User: How can a nanobody grip a surface where greasy side chains and a strand's backbone hydrogen-bonding groups lie beside acidic loops? The target is a bacterial BrnT family toxin.

Target sequence: MRFEWDPGKATANLKKHGVSFEEAKTVFYDEFAVQFFDDAHSGQEDRFIMLGMSSEANLLVVCHCEREGEDVVRIISARKATKSETRHYSGG

Starting nanobody: QLQLVESGGGLVQAGGSMRLSCAASRNVSDMRMGWHRQAPGKQRELVAKIFQSLTLLADSVKGRFTISRDNTKNTVYLQMNSLKVEDTAVYYCAAPEFFREDAYWGQGTQVTVSS

Co-folded model of the target and the binder:
Amino acid sequence: MRFEWDPGKATANLKKHGVSFEEAKTVFYDEFAVQFFDDAHSGQEDRFIMLGMSSEANLLVVCHCEREGEDVVRIISARKATKSETRHYSGG
Amino acid sequence: QLQLVESGGGLVQAGGSMRLSCAASRNVSDMRMGWHRQAPGKQRELVAKIFQSLTLLADSVKGRFTISRDNTKNTVYLQMNSLKVEDTAVYYCAAPEFFREDAYWGQGTQVTVSS
């Protein structure tokens, strides 16, 4: 599994949300992470939300899409989950 | 945009078996998926959930129903054995919606168990 992102978006995301995309990618190794289809942001490409625990023990909401037949994950944004959003995560 | 299509319903005698399928239009391999049912005049109720290898079954169907998935086909299954007349309902496939308290639902497939 390979990851890519726009460096400018990564910098903006860190400033806005306090979450680096380096941390965000670690969510994809959480065996209890839950994926959702992101209808609101899906247009010409399908977008997904991955809700999972990062290597720094933060529960993150990572917006992403898949490239090259699901071999590449492009990270679009990342933030900490809200209290209400934690209900989707049953990590274990 | 996420579409769920149920199939496999029909008429079956009590004590019989039936397998329902839920085909998803997108990759659902990391999503929580579930089966619900609604009998006439009753509220929709949870039957079974699956997440990865973890499953949860409603008490009324434990030991009789099994939920499984085939991620290569984006399909979730409900195997129903030892069917009873009270299992008669429309069965719906569901996936949770992140931003809302609602879910993505299929159109439903009718299961009718005759005595």

Expert: It has to cover nonpolar surface while accommodating the polar groups nearby. Initially, binder R26 forms a salt bridge with target D46, binder M31 rests on target F37 and F48, and binder F99 meets target I49. Numbering is sequential along each chain, with no antibody scheme. All structures and effects on binding here are computed, not measured.

User: What does E to V at position 97 do?

Expert: Binder E97, in CDR3, only grazes target F36. The mutant comes out behind the start in the prediction. It has no reliable placement, so contacts cannot explain why.

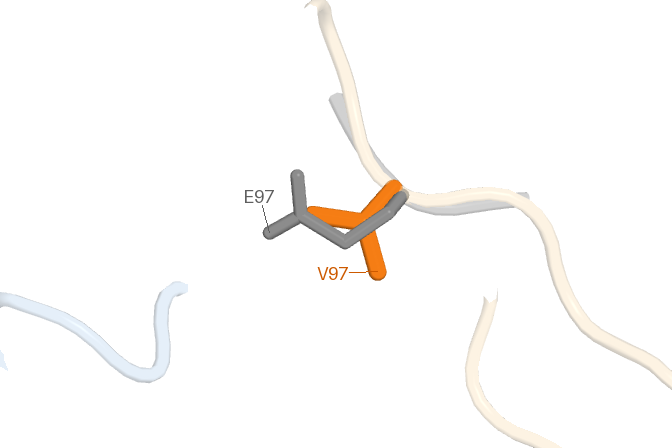
E to V at 97 overlaid on the earlier pose, old side chain gray and new orange, with no target residue (blue in other close-ups) near enough to draw. In every panel, a dashed line is a polar contact in that particular model; the text follows the consensus of the predictions, so the two can differ.

User: And D to R at position 30 with F to L at 51?

Expert: Binder D30, in CDR1, brushes target Q35, while F51, in CDR2, has no stable partner. The pair is computed to be strongly favorable and becomes the working design. The pose shifts: R30 hydrogen-bonds to target F28's backbone, pairs backbones with Q35 and lies against Q35 and M50, while binder L51 meets target V34. Arginine's long stem and polar tip may suit this mixed surface, though neither swap is isolated.

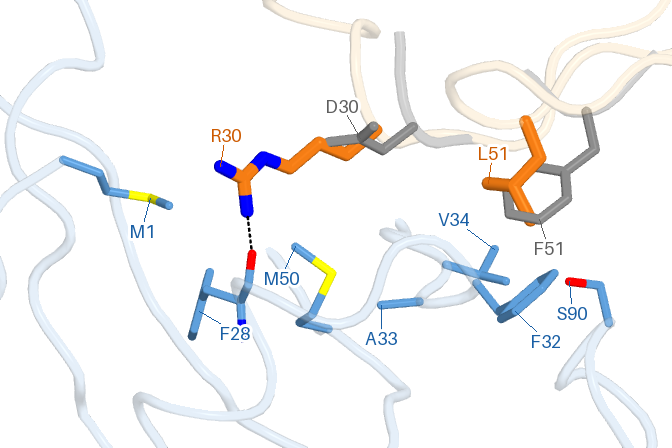
D to R at 30 and F to L at 51, with target F28, V34 and M50.

User: What about R to V at 30 with L to V at 54?

Expert: Binder R30 holds those contacts with target F28, Q35 and M50, and L54, in CDR2, leans on target F32. This mutant falls far behind in the prediction, with no dependable pose. Valine lacks arginine's reach and side-chain donors, which may contribute.

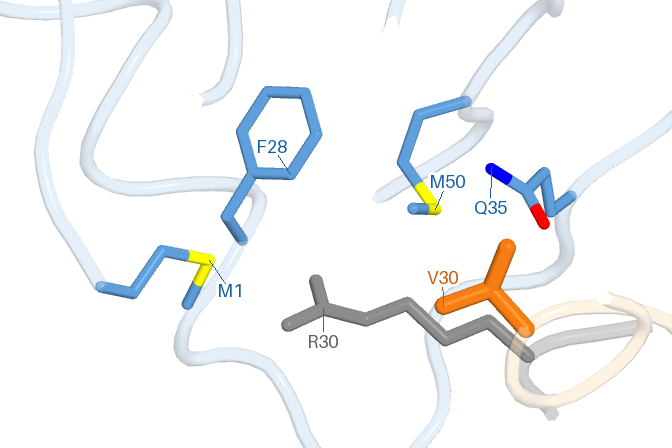
R to V at 30 overlaid on the earlier pose, with target F28, Q35 and M50.

User: R to M at 30, together with Q to I at 52?

Expert: Binder R30 bonds to target F28's backbone, and Q52, in CDR2, touches target E31 and bonds to its backbone. The computed effect is strongly unfavorable. M30 keeps the contacts with target Q35 and M50, but I52 only skims the surface. The bonds to target F28 and E31 both vanish, suggesting that nonpolar bulk is an incomplete substitute.

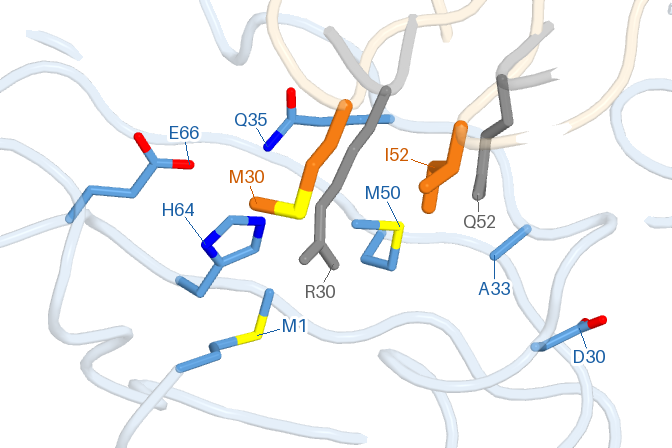
R to M at 30 and Q to I at 52, with target A33, Q35 and M50.

User: How about R to E at 32 and F to G at 98?

Expert: Binder R32, in CDR1, touches target V34 and bonds to H88's backbone. Binder F98, in CDR3, pairs backbones with target F37 and covers I49. The prediction puts this mutant far behind and cannot place it confidently. Reversing a charge near an acidic target could be costly, but the swaps cannot be separated.

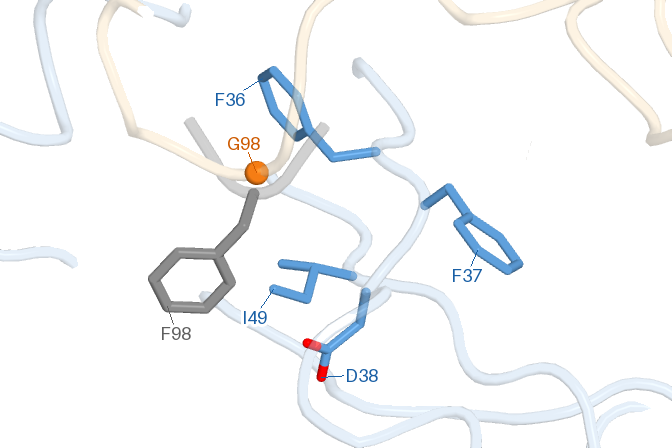
F to G at 98, with target F36, F37 and I49.

User: What happens with Q to H at 52 alone?

Expert: Binder Q52 engages target E31, and the prediction is essentially level after the swap. H52 bonds to the backbones of target E31 and A33 and touches F32. Losses elsewhere, including binder L54 against target F32, may offset this. The swap is not kept.

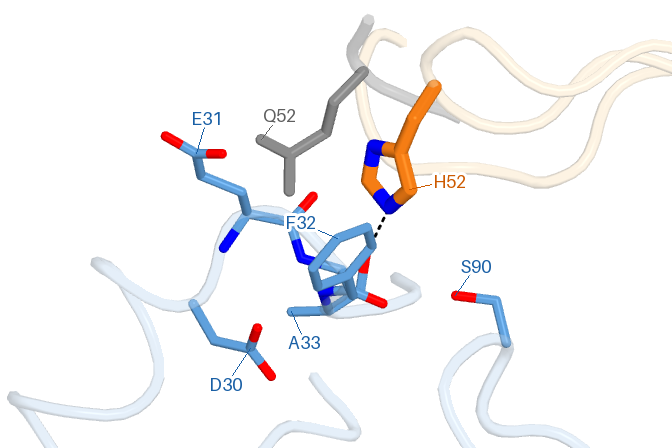
Q to H at 52, with target E31, F32 and A33.

User: F to L at 98 with R to P at 100?

Expert: Binder F98 contacts target F37 and I49, while R100 just reaches target F36. The mutant comes out about even and is set aside. L98 loses the backbone bond but nestles against target F36, I49 and H88, possibly a fair trade. P100 finds no lasting partner.

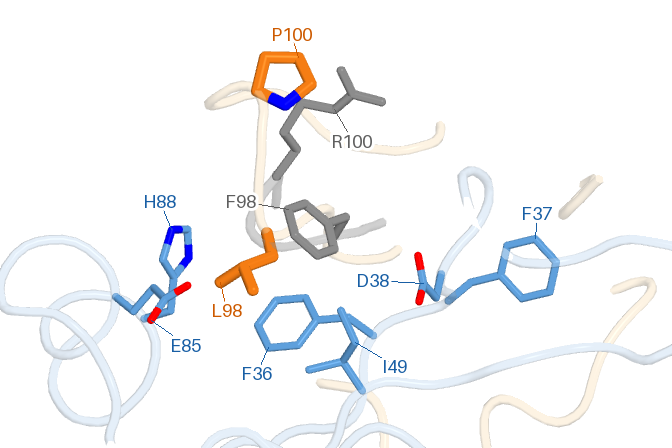
F to L at 98 and R to P at 100, with target F36, I49 and H88.

User: What does L to I at 51 do?

Expert: Binder L51 sits against target V34. This swap is computed to be strongly unfavorable. I51 makes only glancing contact with target F32, A33 and V34, and binder E101 loses a hydrogen bond to target H88. Since the two side chains are isomers, branching next to the backbone probably spoils the fit.

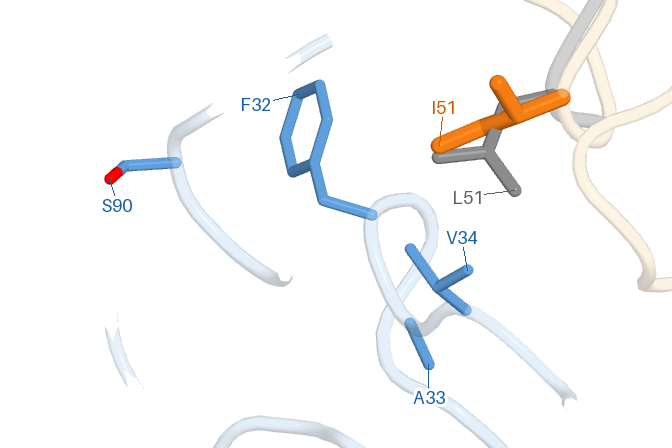
L to I at 51, with target F32, A33 and V34.

User: And L to D at 54 with F to G at 98?

Expert: Binder L54 covers target F32, and binder F98 contacts target F37 and I49. The pair comes out behind in the prediction. D54 scarcely reaches target F32, while G98 keeps the backbone bond but leaves target I49. Lost nonpolar contact at either place could be responsible.

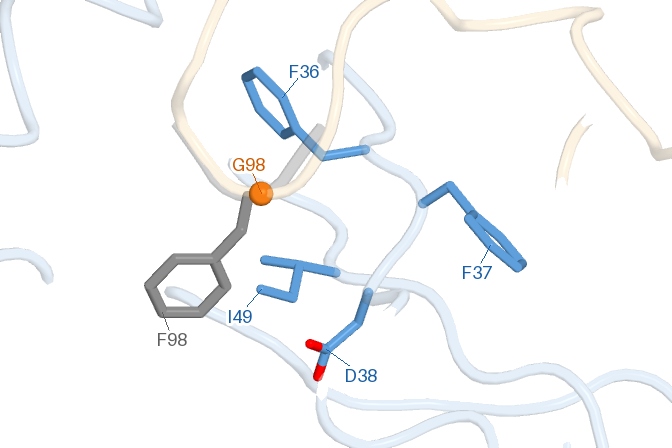
F to G at 98, near target F36, F37, D38 and I49.

User: Y to F at 104?

Expert: Binder Y104, at the end of CDR3, rests on target F37. The prediction hardly moves, and the working design stands. F104 retains that contact and also touches target D39, so the hydroxyl appears dispensable.

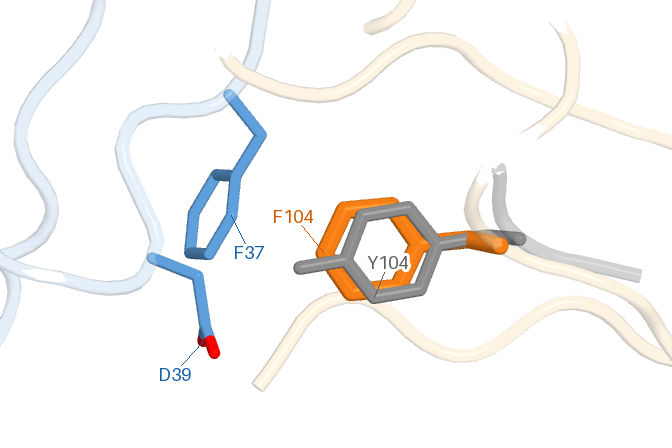
Y to F at 104, with target F37 and D39.

User: What about R to I at 30 and Q to D at 52?

Expert: Binder R30 and Q52 bond to the backbones of target F28 and E31, respectively. The mutant lands far behind in the prediction, without a trustworthy pose. Plausibly, isoleucine cannot replace arginine's hydrogen bond, and aspartate is unwelcome beside an acidic loop.

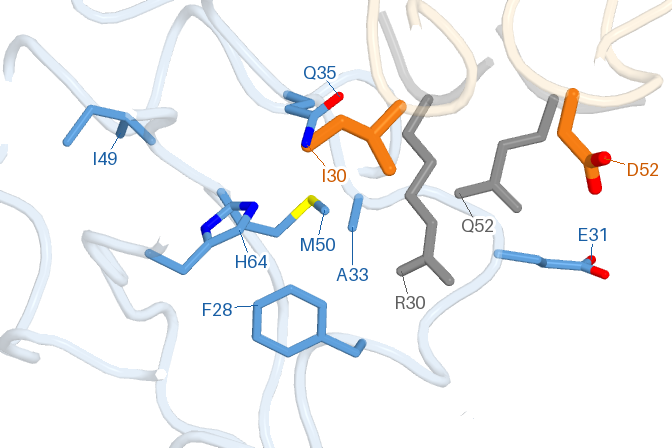
R to I at 30 and Q to D at 52 overlaid on the earlier pose, with target F28, E31 and Q35.

User: How does E to V at 97 fare in the present working design?

Expert: Binder E97 now presses against target D39, pairing like charges. The swap is computed to be favorable and is carried forward. V97 lightly touches target F36 and H88, while binder L2 and R26 gain contact with target F37. Relief of repulsion is the likely reason, which would explain the different result in the starting pose, where that clash is absent.

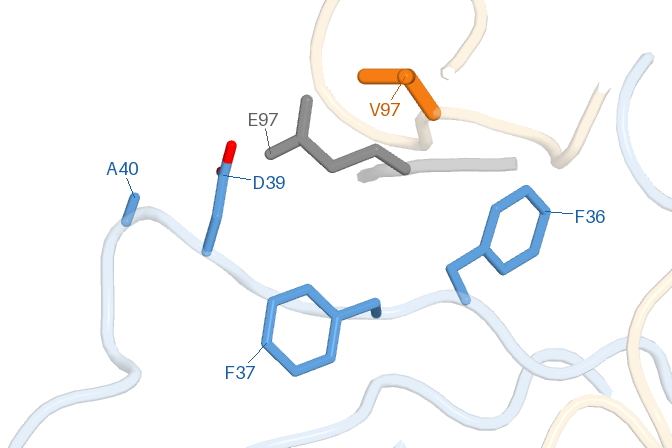
E to V at 97, with target F36, F37 and D39.

User: Q to H at 52 with E to G at 101?

Expert: Binder Q52 bonds to target E31's backbone, and E101, in CDR3, forms a salt bridge with target R87. The mutant comes out ahead in the prediction, and both swaps stay. H52 only brushes target E31, F32 and A33, and G101 has no steady contact. Binder R26 leaves target D46 and F37 for Q35 and F48. The local contacts do not explain the gain, though that rearrangement might.

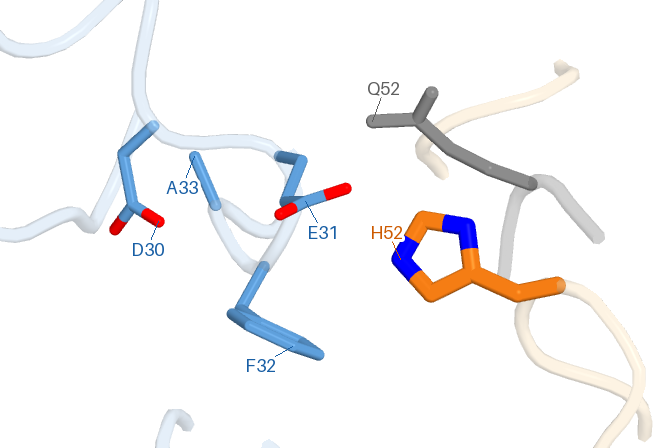
Q to H at 52, near target D30, E31, F32 and A33.

User: And V to I at 97 with F to V at 98?

Expert: Binder V97 now touches target D39. Binder F98 lies against target F36, I49, V61 and E85 and pairs backbones with F37. The computed effect is unfavorable. I97 still meets target D39, while V98 keeps the backbone bond and gains target D38 but gives up V61 and E85. The altered shapes may fit the strand less well, with neither swap singled out.

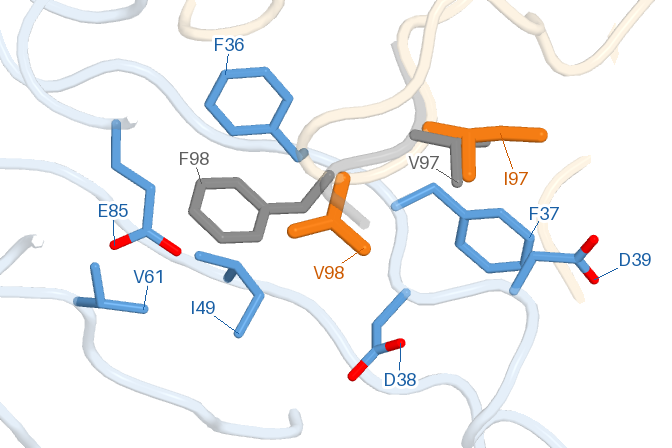
V to I at 97 and F to V at 98, with target F36, D39, I49 and V61.

User: What about R to Y at 26 with L to V at 51?

Expert: Binder R26, in CDR1, forms salt bridges with target E66 and E70, bonds to Q35 and touches F48. Binder L51 meets target V34. In the prediction, this pair falls behind. Y26 bonds to target D46 and still touches F48, but the salt bridges are gone, and V51 hardly reaches target V34. Lost charge could matter, as could valine's isoleucine-like branching.

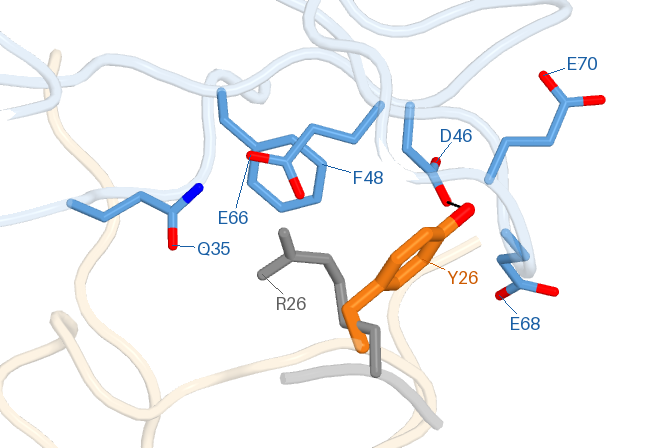
R to Y at 26, with target D46, F48, E66 and E70.

User: L to E at 56 with F to G at 98?

Expert: Binder L56, in CDR2, has no regular partner, while F98 covers the patch around target I49 and bonds to F37. The pair is computed to be favorable and joins the working design. E56 makes no steady contact, G98 keeps the backbone bond, and binder R26 and M31 gain contact with target F37. Glycine may let the loop settle differently, but both earlier mutants containing it come out behind, so it cannot take the credit alone.

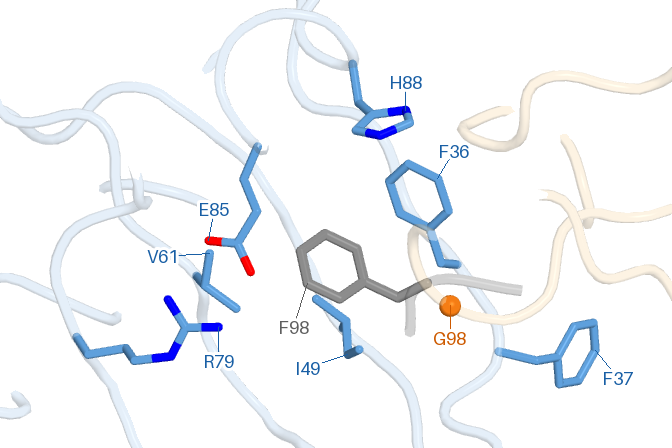
F to G at 98, with target F36, F37, I49 and V61.

User: Which design is best overall?

Expert: That working design, which is far ahead of the start in the prediction and has a confidently modelled interface. It carries R30, L51, H52, E56, V97, G98 and G101.

Final sequence: QLQLVESGGGLVQAGGSMRLSCAASRNVSRMRMGWHRQAPGKQRELVAKILHSLTELADSVKGRFTISRDNTKNTVYLQMNSLKVEDTAVYYCAAPVGFRGDAYWGQGTQVTVSS

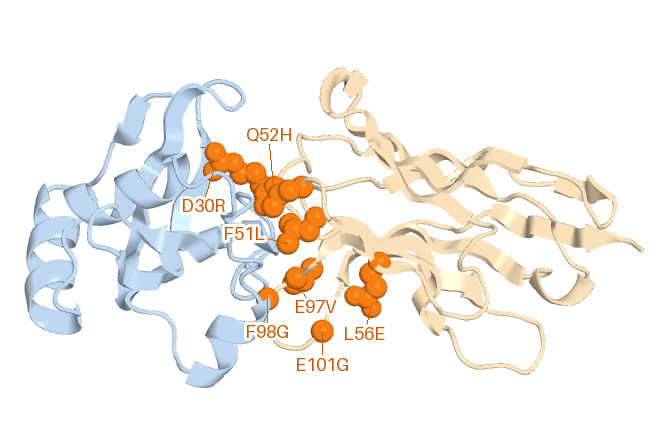
The final complex, with the target pale blue, the binder pale orange and side chains that differ from the start as orange spheres.

User: So what does this target want from a binder?

Expert: The predictions favor backbone pairing with the target's strand, flanked by nonpolar contact. Binder R30 pairs with target Q35, and binder P96 and G98 with target F37. Binder L2, M31 and an aromatic ring at 104 gather around target F37, while binder F99 covers target F36, I49 and V61. In that setting, position 98 needs no large side chain.

They also favor arginine at binder position 30 to reach target F28's backbone, arginine at 26 facing target E66 and E70, and leucine at 51 against target V34. Glutamine or histidine at 52 and arginine at 32 supply hydrogen bonds to the target's backbone.

The clearest things to avoid, each isolated by a single swap, are isoleucine at binder position 51 and glutamate at 97 when it lies beside target D39. Nonpolar replacements at 30 and acids at 32, 52 or 54 also look unfavorable, though that evidence comes only from paired swaps.